Editing a minibinder against a Verrucomicrobiota metallopeptidase

The target was a metallopeptidase family protein from a Verrucomicrobiota bacterium.

Target sequence: MGAGCSFKAHGKLMIDWEELAQSEVLQIQNELPKSIRSRAMEVPVFFDWARNGRASSWLGVFEGCSLLAGTPAFPNELPRITLFVDNLAKAANYERVAFLREVRTTYLHELGHYLGWDERQIANIGLA

Starting binder sequence: MIDEEIIRFNDDLLYELSDIEGGIEMTILVSKDGDHAVFHIMVYFPGHPPRFFGVRVKNEDVDEDLILEVFEYVFDRNVERIKDDEEDEDD

Modelled complex:
Amino acid sequence: MGAGCSFKAHGKLMIDWEELAQSEVLQIQNELPKSIRSRAMEVPVFFDWARNGRASSWLGVFEGCSLLAGTPAFPNELPRITLFVDNLAKAANYERVAFLREVRTTYLHELGHYLGWDERQIANIGLA
Amino acid sequence: MIDEEIIRFNDDLLYELSDIEGGIEMTILVSKDGDHAVFHIMVYFPGHPPRFFGVRVKNEDVDEDLILEVFEYVFDRNVERIKDDEEDEDD
């Protein structure tokens, strides 16, 4: 029973998964090279709970236009990332180190869509 | 009725969907990344730039119900907005 990022509630030690995810994303952003970090900071990150919604098992979602698409014409085209904290914790079997790893890999993957998906999309469907 | 075409490309599956309401077309590319599956969705609207969604899940959660969930999420988030914009421009 580690002393990880947690809080006490009436004699029990509990992990605040949302706070832990927020801290991990900030750490990841600080670790990025300056040029990539400034682009990553253009994409707001939301922390949500999927248990009652349409994203029943989703770990994360990116939506918007990629950086290569230029300036969005409509407000709903603005990039954003959502991380589903409850599903990330479940995927990590509620273990702190595994959870940090799930957050890191999911965030970076979703950020990758903003940074360069168009070239990989063409390569992935180059059968056309 | 939605016309669906499925193309297998290495370990990827590509869904090409047409005749969606409003003249919308959608491609859903499902790829594997270790223990995870990644959805790359492009949505094509008449008169608008394409929109992109990326969804990440565990491989064990992927089935036809999940693919429908991704489609419905993307559809719901986009079709209502385009219809509203078109109505405003007609005035």
């Amino acid at each position: 029973m580690g002393a990880g990022c947690s809080f006490k509630a009436h004699g029990k030690l509990m992990i605040d998964w949302e706070e832990l995810a927020q801290s991990e994303v900030l750490q990841i952003q600080n670790e990025l090279p300056k040029s990539i970090r400034s682009r990553a900071m253009e994409v707001p990150v939301f922390f949500d709970w999927a248990r009652n919604g349409r994203a029943s098992s989703w770990l994360g979602v990116f939506e918007g236009c990629s950086l290569l698409a230029g300036t969005p014409a409509f407000p709903n085209e603005l990039p954003r990332i959502t991380l589903f904290v409850d599903n990330l914790a479940k995927a990590a079997n509620y273990e702190r180190v595994a959870f940090l790893r799930e957050v890191r890999t999911t965030y970076l993957h979703e950020l990758g869509h903003y940074l360069g998906w168009d070239e990989r999309q063409i390569a992935n469907i180059g059968l056309a | 009725m939605i016309d669906e075409e499925i193309i297998r490309f290495n370990d990827d599956l590509l869904y090409e969907l047409s005749d969606i309401e409003g003249g919308i077309e959608m491609t859903i590319l499902v790829s594997k990344d270790g223990d995870h599956a990644v959805f790359h969705i492009m949505v094509y609207f008449p008169g608008h730039p394409p929109r992109f969604f990326g969804v990440r899940v565990k491989n064990e959660d992927v089935d036809e119900d999940l693919i429908l969930e991704v489609f419905e999420y993307v559809f719901d988030r986009n079709v209502e907005r385009i219809k509203d914009d078109e109505e405003d421009e007609d005035d």

All structures and effects described here were computed, by predicting each complex and scoring its interface, and none was measured.

Round 1 introduced H40N/D85E, and the score was essentially unchanged. Binder H40 had rested against target H113, and asparagine replaced that contact with a hydrogen bond. E85 found no lasting partner. The starting design remained the reference, the design on which new edits were made and judged.

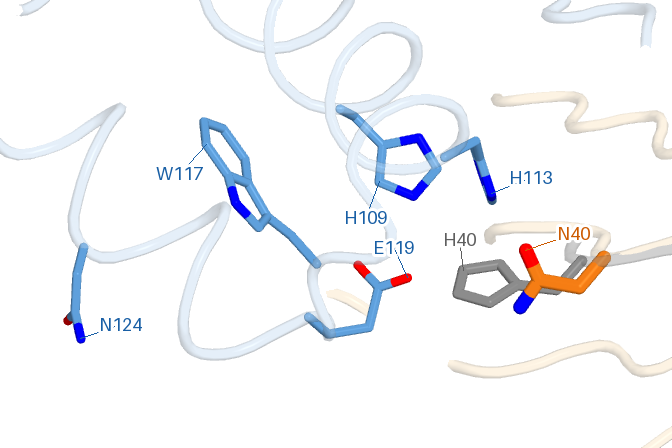
H40N near target H109 and H113, with the old side chain gray, the new one orange and target residues blue. The close-ups each come from a single predicted structure, whose polar contacts are dashed; a bond that most other predictions lack is treated as absent in the text.

In round 2, R56Q/L66H gave a poorer predicted binder that could not be placed reliably on the target. Binder R56 had paired its backbone with target L59 and G60 while reaching T105, T106 and H109. Binder L66 had been marginal to the interface, so losing arginine's reach was the likelier cause, although histidine might also have disturbed the binder's helix.

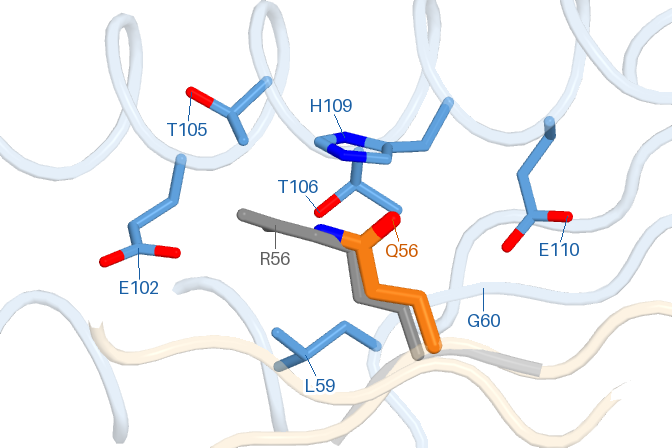
R56Q among target L59, G60, T105, T106 and H109.

Round 3 tested Y73F/D85Y, which was superior by the score and became the reference. Binder Y73 had lain against target W58; without the hydroxyl, F73 also reached V61, suggesting that this hydrophobic patch suited a nonpolar ring. Y85 made no persistent contact. Elsewhere, binder R81 met target F74, and binder R56 lost its hydrogen bonds to the threonines.

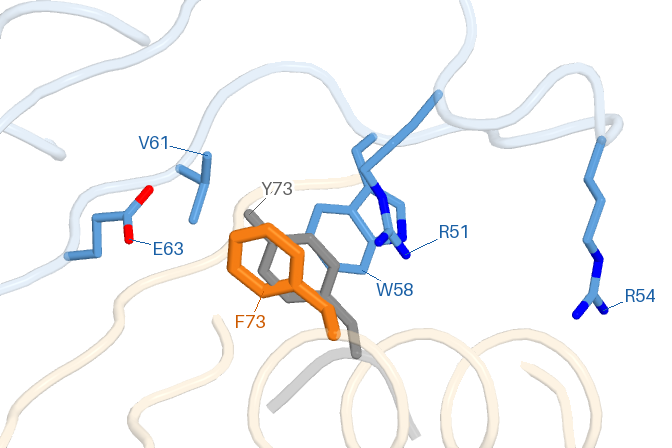
Y73F beside target W58 and V61.

With H40M/R77E in round 4, the modelled interaction got weaker. Binder M40 kept the contact with target H113. Binder R77, however, had formed a salt bridge with target E63, and glutamate put a like charge there. That repulsion probably outweighed any relief from removing a positive charge near target R80.

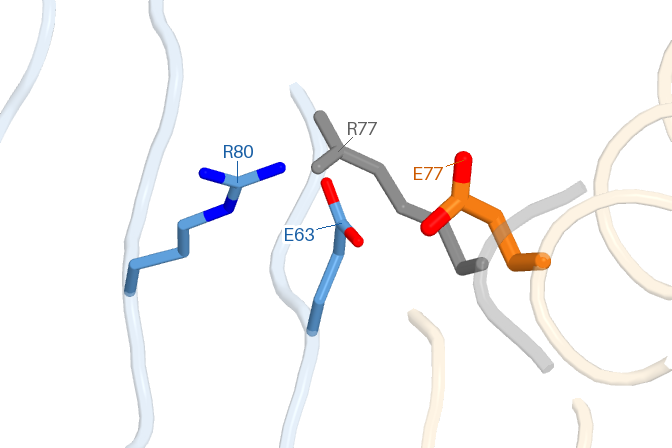
R77E near target E63 and R80.

Round 5, E72Q/R81E, was inferior by the score. Binder position 72 had contributed little. Binder R81 had touched target F74 and formed a salt bridge with E77, whereas E81 met only N76. Losing both partners was a plausible cost.

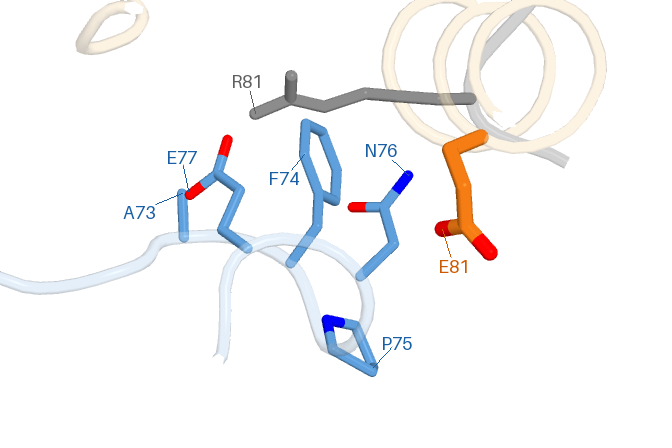
R81E near target F74, N76 and E77.

H36N/F52G made a poorer predicted binder in round 6. Binder N36 lacked histidine's hydrogen bond to target E102. Glycine at binder position 52 kept the backbone hydrogen bond to target G64 but had no side chain to lay against F62 and H113. Either loss could have mattered.

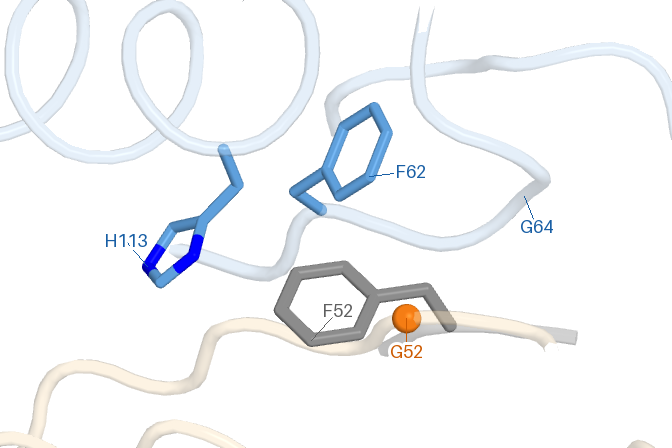
F52G beside target F62, G64 and H113.

In round 7, F73Y/R81Q weakened the modelled interaction. Restoring the hydroxyl at binder position 73 removed the contact with target V61, consistent with round 3. Binder Q81 formed hydrogen bonds to target N76 and E77 but, being neutral, could not keep the salt bridge.

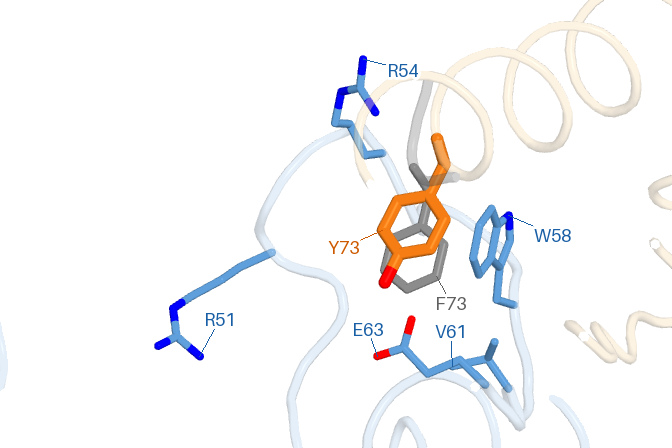
F73Y beside target W58 and V61.

Round 8 paired E69H/F73M and was inferior to the reference by the score. Binder E69 had touched and hydrogen-bonded to target W58, whereas histidine turned to R54. Binder M73 retained target W58 but not V61. Both edits thus thinned the cover over this hydrophobic patch.

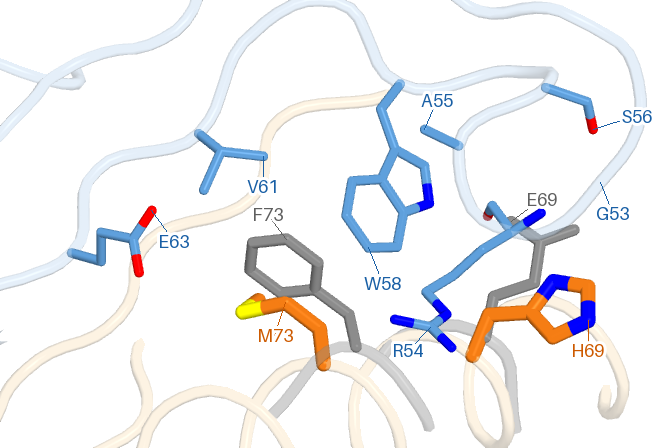
E69H/F73M near target R54, W58 and V61.

F73M/R81K, in round 9, was a poorer predicted binder. Binder M73 again missed target V61. Binder K81 hydrogen-bonded to target N76 instead of meeting F74 and E77, so keeping the charge did not preserve arginine's contacts.

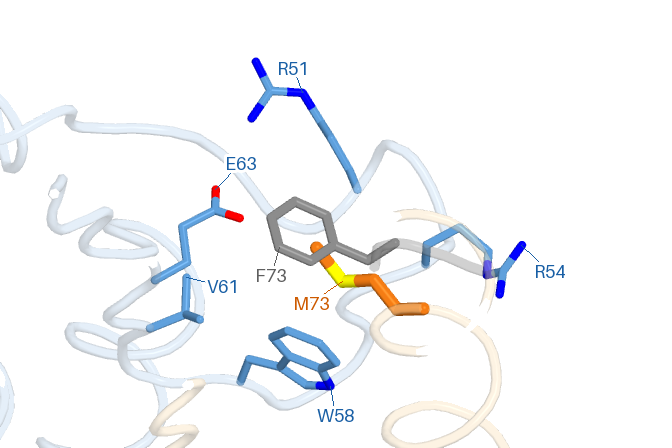
F73M beside target W58 and V61.

In round 10, R56H/R77T made the modelled interaction much weaker. Binder H56 preserved the backbone pairing and still lay against the target helix, but lost arginine's hydrogen bond to H109. Binder T77, short and uncharged, gave up the salt bridge to target E63 and found no replacement.

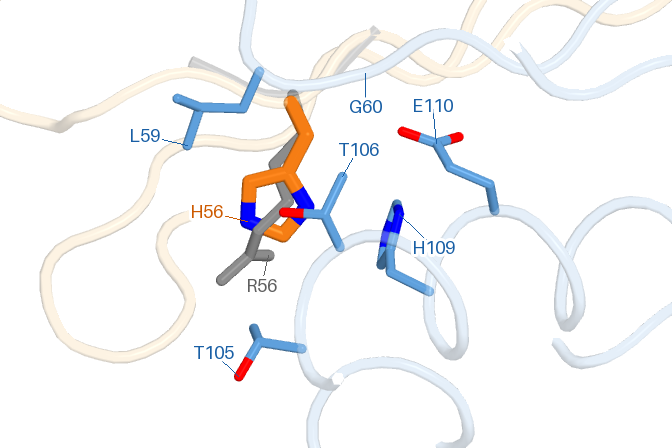
R56H among target L59, G60, T106 and H109.

Round 11 brought R51K/R77Q, which was far inferior by the score. Binder K51 shifted from target E77 to G64 and the backbone of N76. Binder Q77 only grazed target E63, making that salt bridge a recurring casualty. Binder F73 and R81 also lost their respective contacts with target V61 and E77.

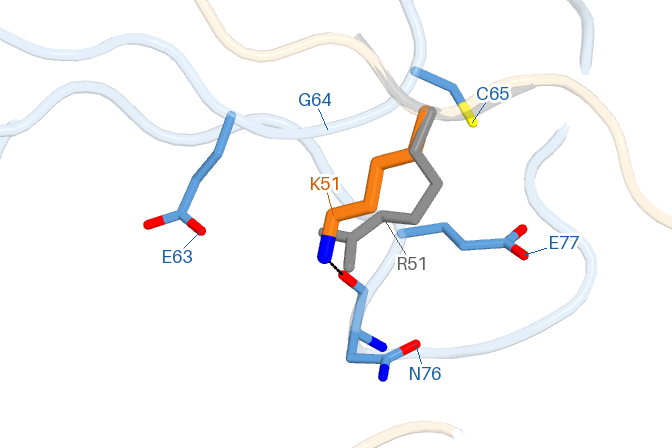
R51K near target G64, N76 and E77.

G54A/K58P gave a better predicted binder in round 12 and became the reference. Binder A54 kept the backbone hydrogen bonding to target F62, and its methyl group reached H113, apparently filling space that glycine had left. Binder K58 had touched target L59 and A91; proline sat against S57 and L59 and may have stiffened the end of the strand. Their separate contributions were not resolved.

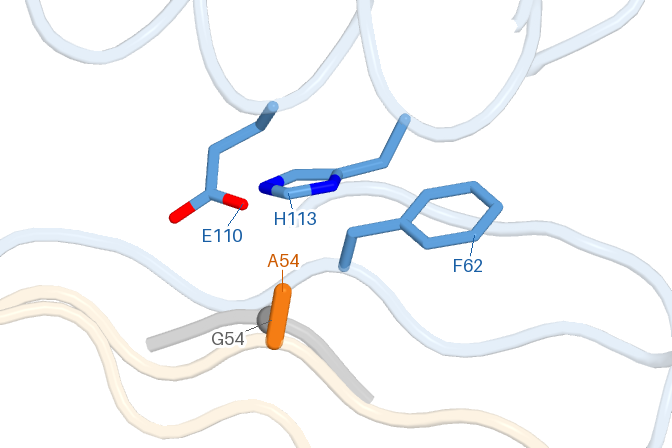
G54A beside target F62, E110 and H113.

With R51E/F73M in round 13, the modelled interaction became far weaker. Binder R51 had lain against target C65 and E77, and glutamate replaced those contacts with a likely repulsion from E77. Binder M73 once more lost target V61, along with E63.

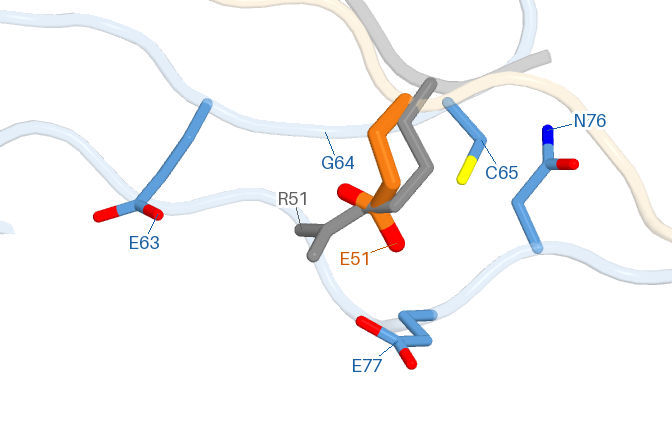
R51E near target C65 and E77.

Round 14 tested R51M/F52L, which was far superior by the score and became the reference. Binder M51 lay against target G64 and E77, and binder P49 settled against C65 and E77. Binder L52 kept phenylalanine's contacts with target F62, H113 and G64, so an aromatic ring was unnecessary. A closer nonpolar fit was plausible, but these modest contact changes did not explain the size of the gain.

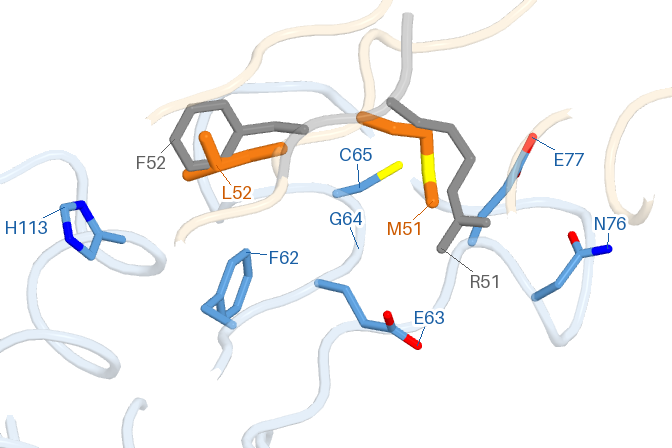
R51M/F52L among target F62, G64, E77 and H113.

In round 15, P49K/L66V produced a poorer predicted binder. Binder V66 stayed peripheral, like leucine. Binder K49 extended along target A69, G70 and T71, but binder P50, D84 and Y85 lost contacts with target A69, N76 and F74, respectively. Proline may have held the loop in a shape that suited these other residues.

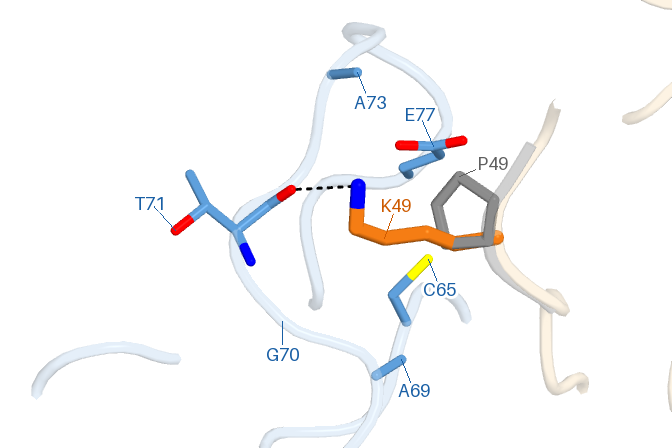
P49K near target C65, A69, T71 and E77.

V55I/R81K was inferior by the score in round 16. Binder I55 met the same target residues as valine, W58 and V61. Binder K81 traded target N76 for a salt bridge with E77, while binder P49, P50 and D84 lost contacts. The new ion pair apparently did not compensate for that rearrangement or for any crowding by isoleucine.

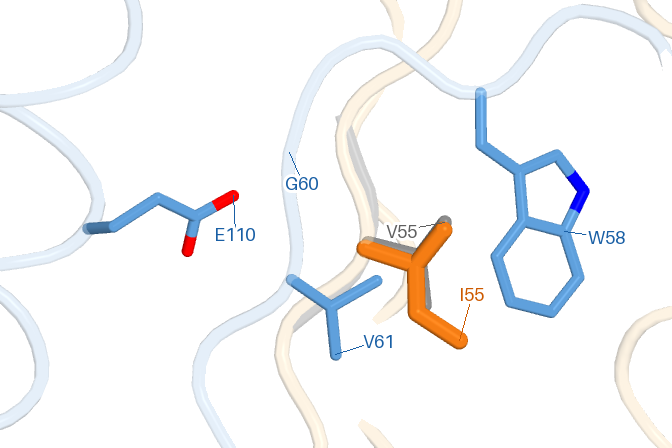
V55I beside target W58 and V61.

Round 17, V57W/R77H, made the modelled interaction much weaker. Binder W57 added target S57 to valine's contact with W58, though its bulk may have been awkward. Binder H77, shorter than arginine and usually neutral, lost the salt bridge to target E63, as had every replacement tried there.

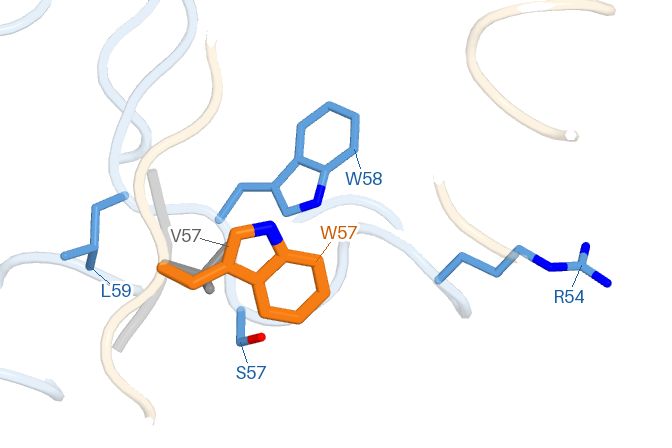
V57W beside target S57 and W58.

In round 18, H40F/M51D yielded a much poorer predicted binder. Binder F40 made fuller contact with target H113, but binder D51 scarcely reached G64 or E77. As in round 13, an acidic side chain seemed ill suited to the neighborhood of target E77.

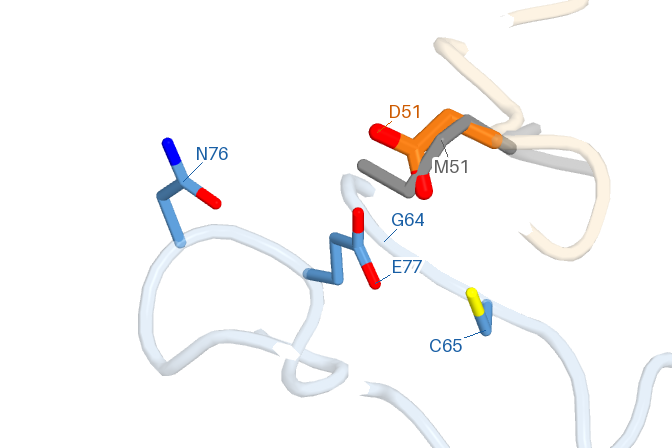
M51D near target G64, C65 and E77.

Round 19 combined S31E/P49K and was inferior by the score. Binder position 31 had no lasting target contact before or after. Binder K49 again spread along the target loop while binder P50 and D84 lost their partners. The repeat of round 15 with a different companion edit pointed to P49K as the cause.

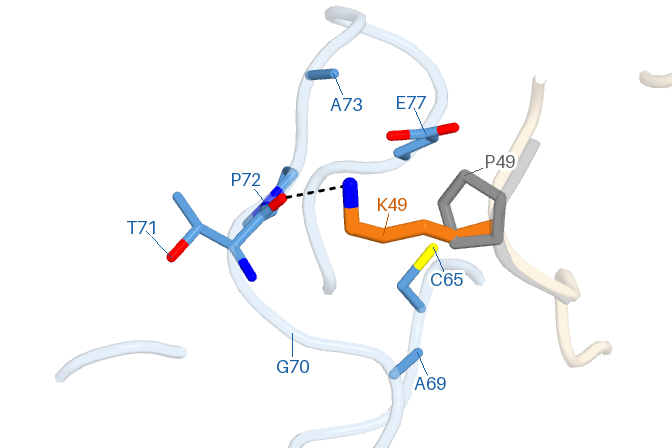
P49K near target C65, A69, G70 and T71.

The best design was the reference from round 14, carrying R51M/F52L/G54A/K58P/Y73F/D85Y. It was a far better predicted binder than the start, with a confidently modelled interface.

Final binder sequence: MIDEEIIRFNDDLLYELSDIEGGIEMTILVSKDGDHAVFHIMVYFPGHPPMLFAVRVPNEDVDEDLILEVFEFVFDRNVERIKDYEEDEDD

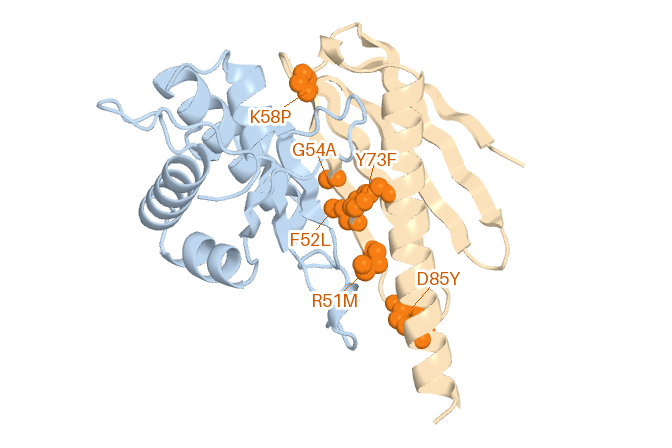
The final complex, with the target pale blue, the binder pale orange and side chains that differ from the start shown as orange spheres.

The predictions favor a binder strand, at positions 52 to 56, whose backbone pairs with target L59, G60, F62 and G64. Along it, they favor leucine at 52 against target F62 and H113, a small alanine at 54 against H113, and arginine at 56 reaching T106 and H109. Methionine at 51 suits the surface at target G64 and E77, and prolines at 49 and 58 flank the strand. Target W58 is best covered by binder V55, V57, E69, V70 and F73, with V55 and F73 also meeting V61. On the binder helix, arginine is favored at 77 for its salt bridge to target E63, and at 81 near N76.

The predictions disfavor acidic residues facing target E63 or E77, shorter replacements for binder R56 or R77, glycine at 52, tyrosine or methionine at 73, and lysine at 49, even though it touches more of the target. Because all edits came in pairs, the preferences that recurred with different partners are the best supported.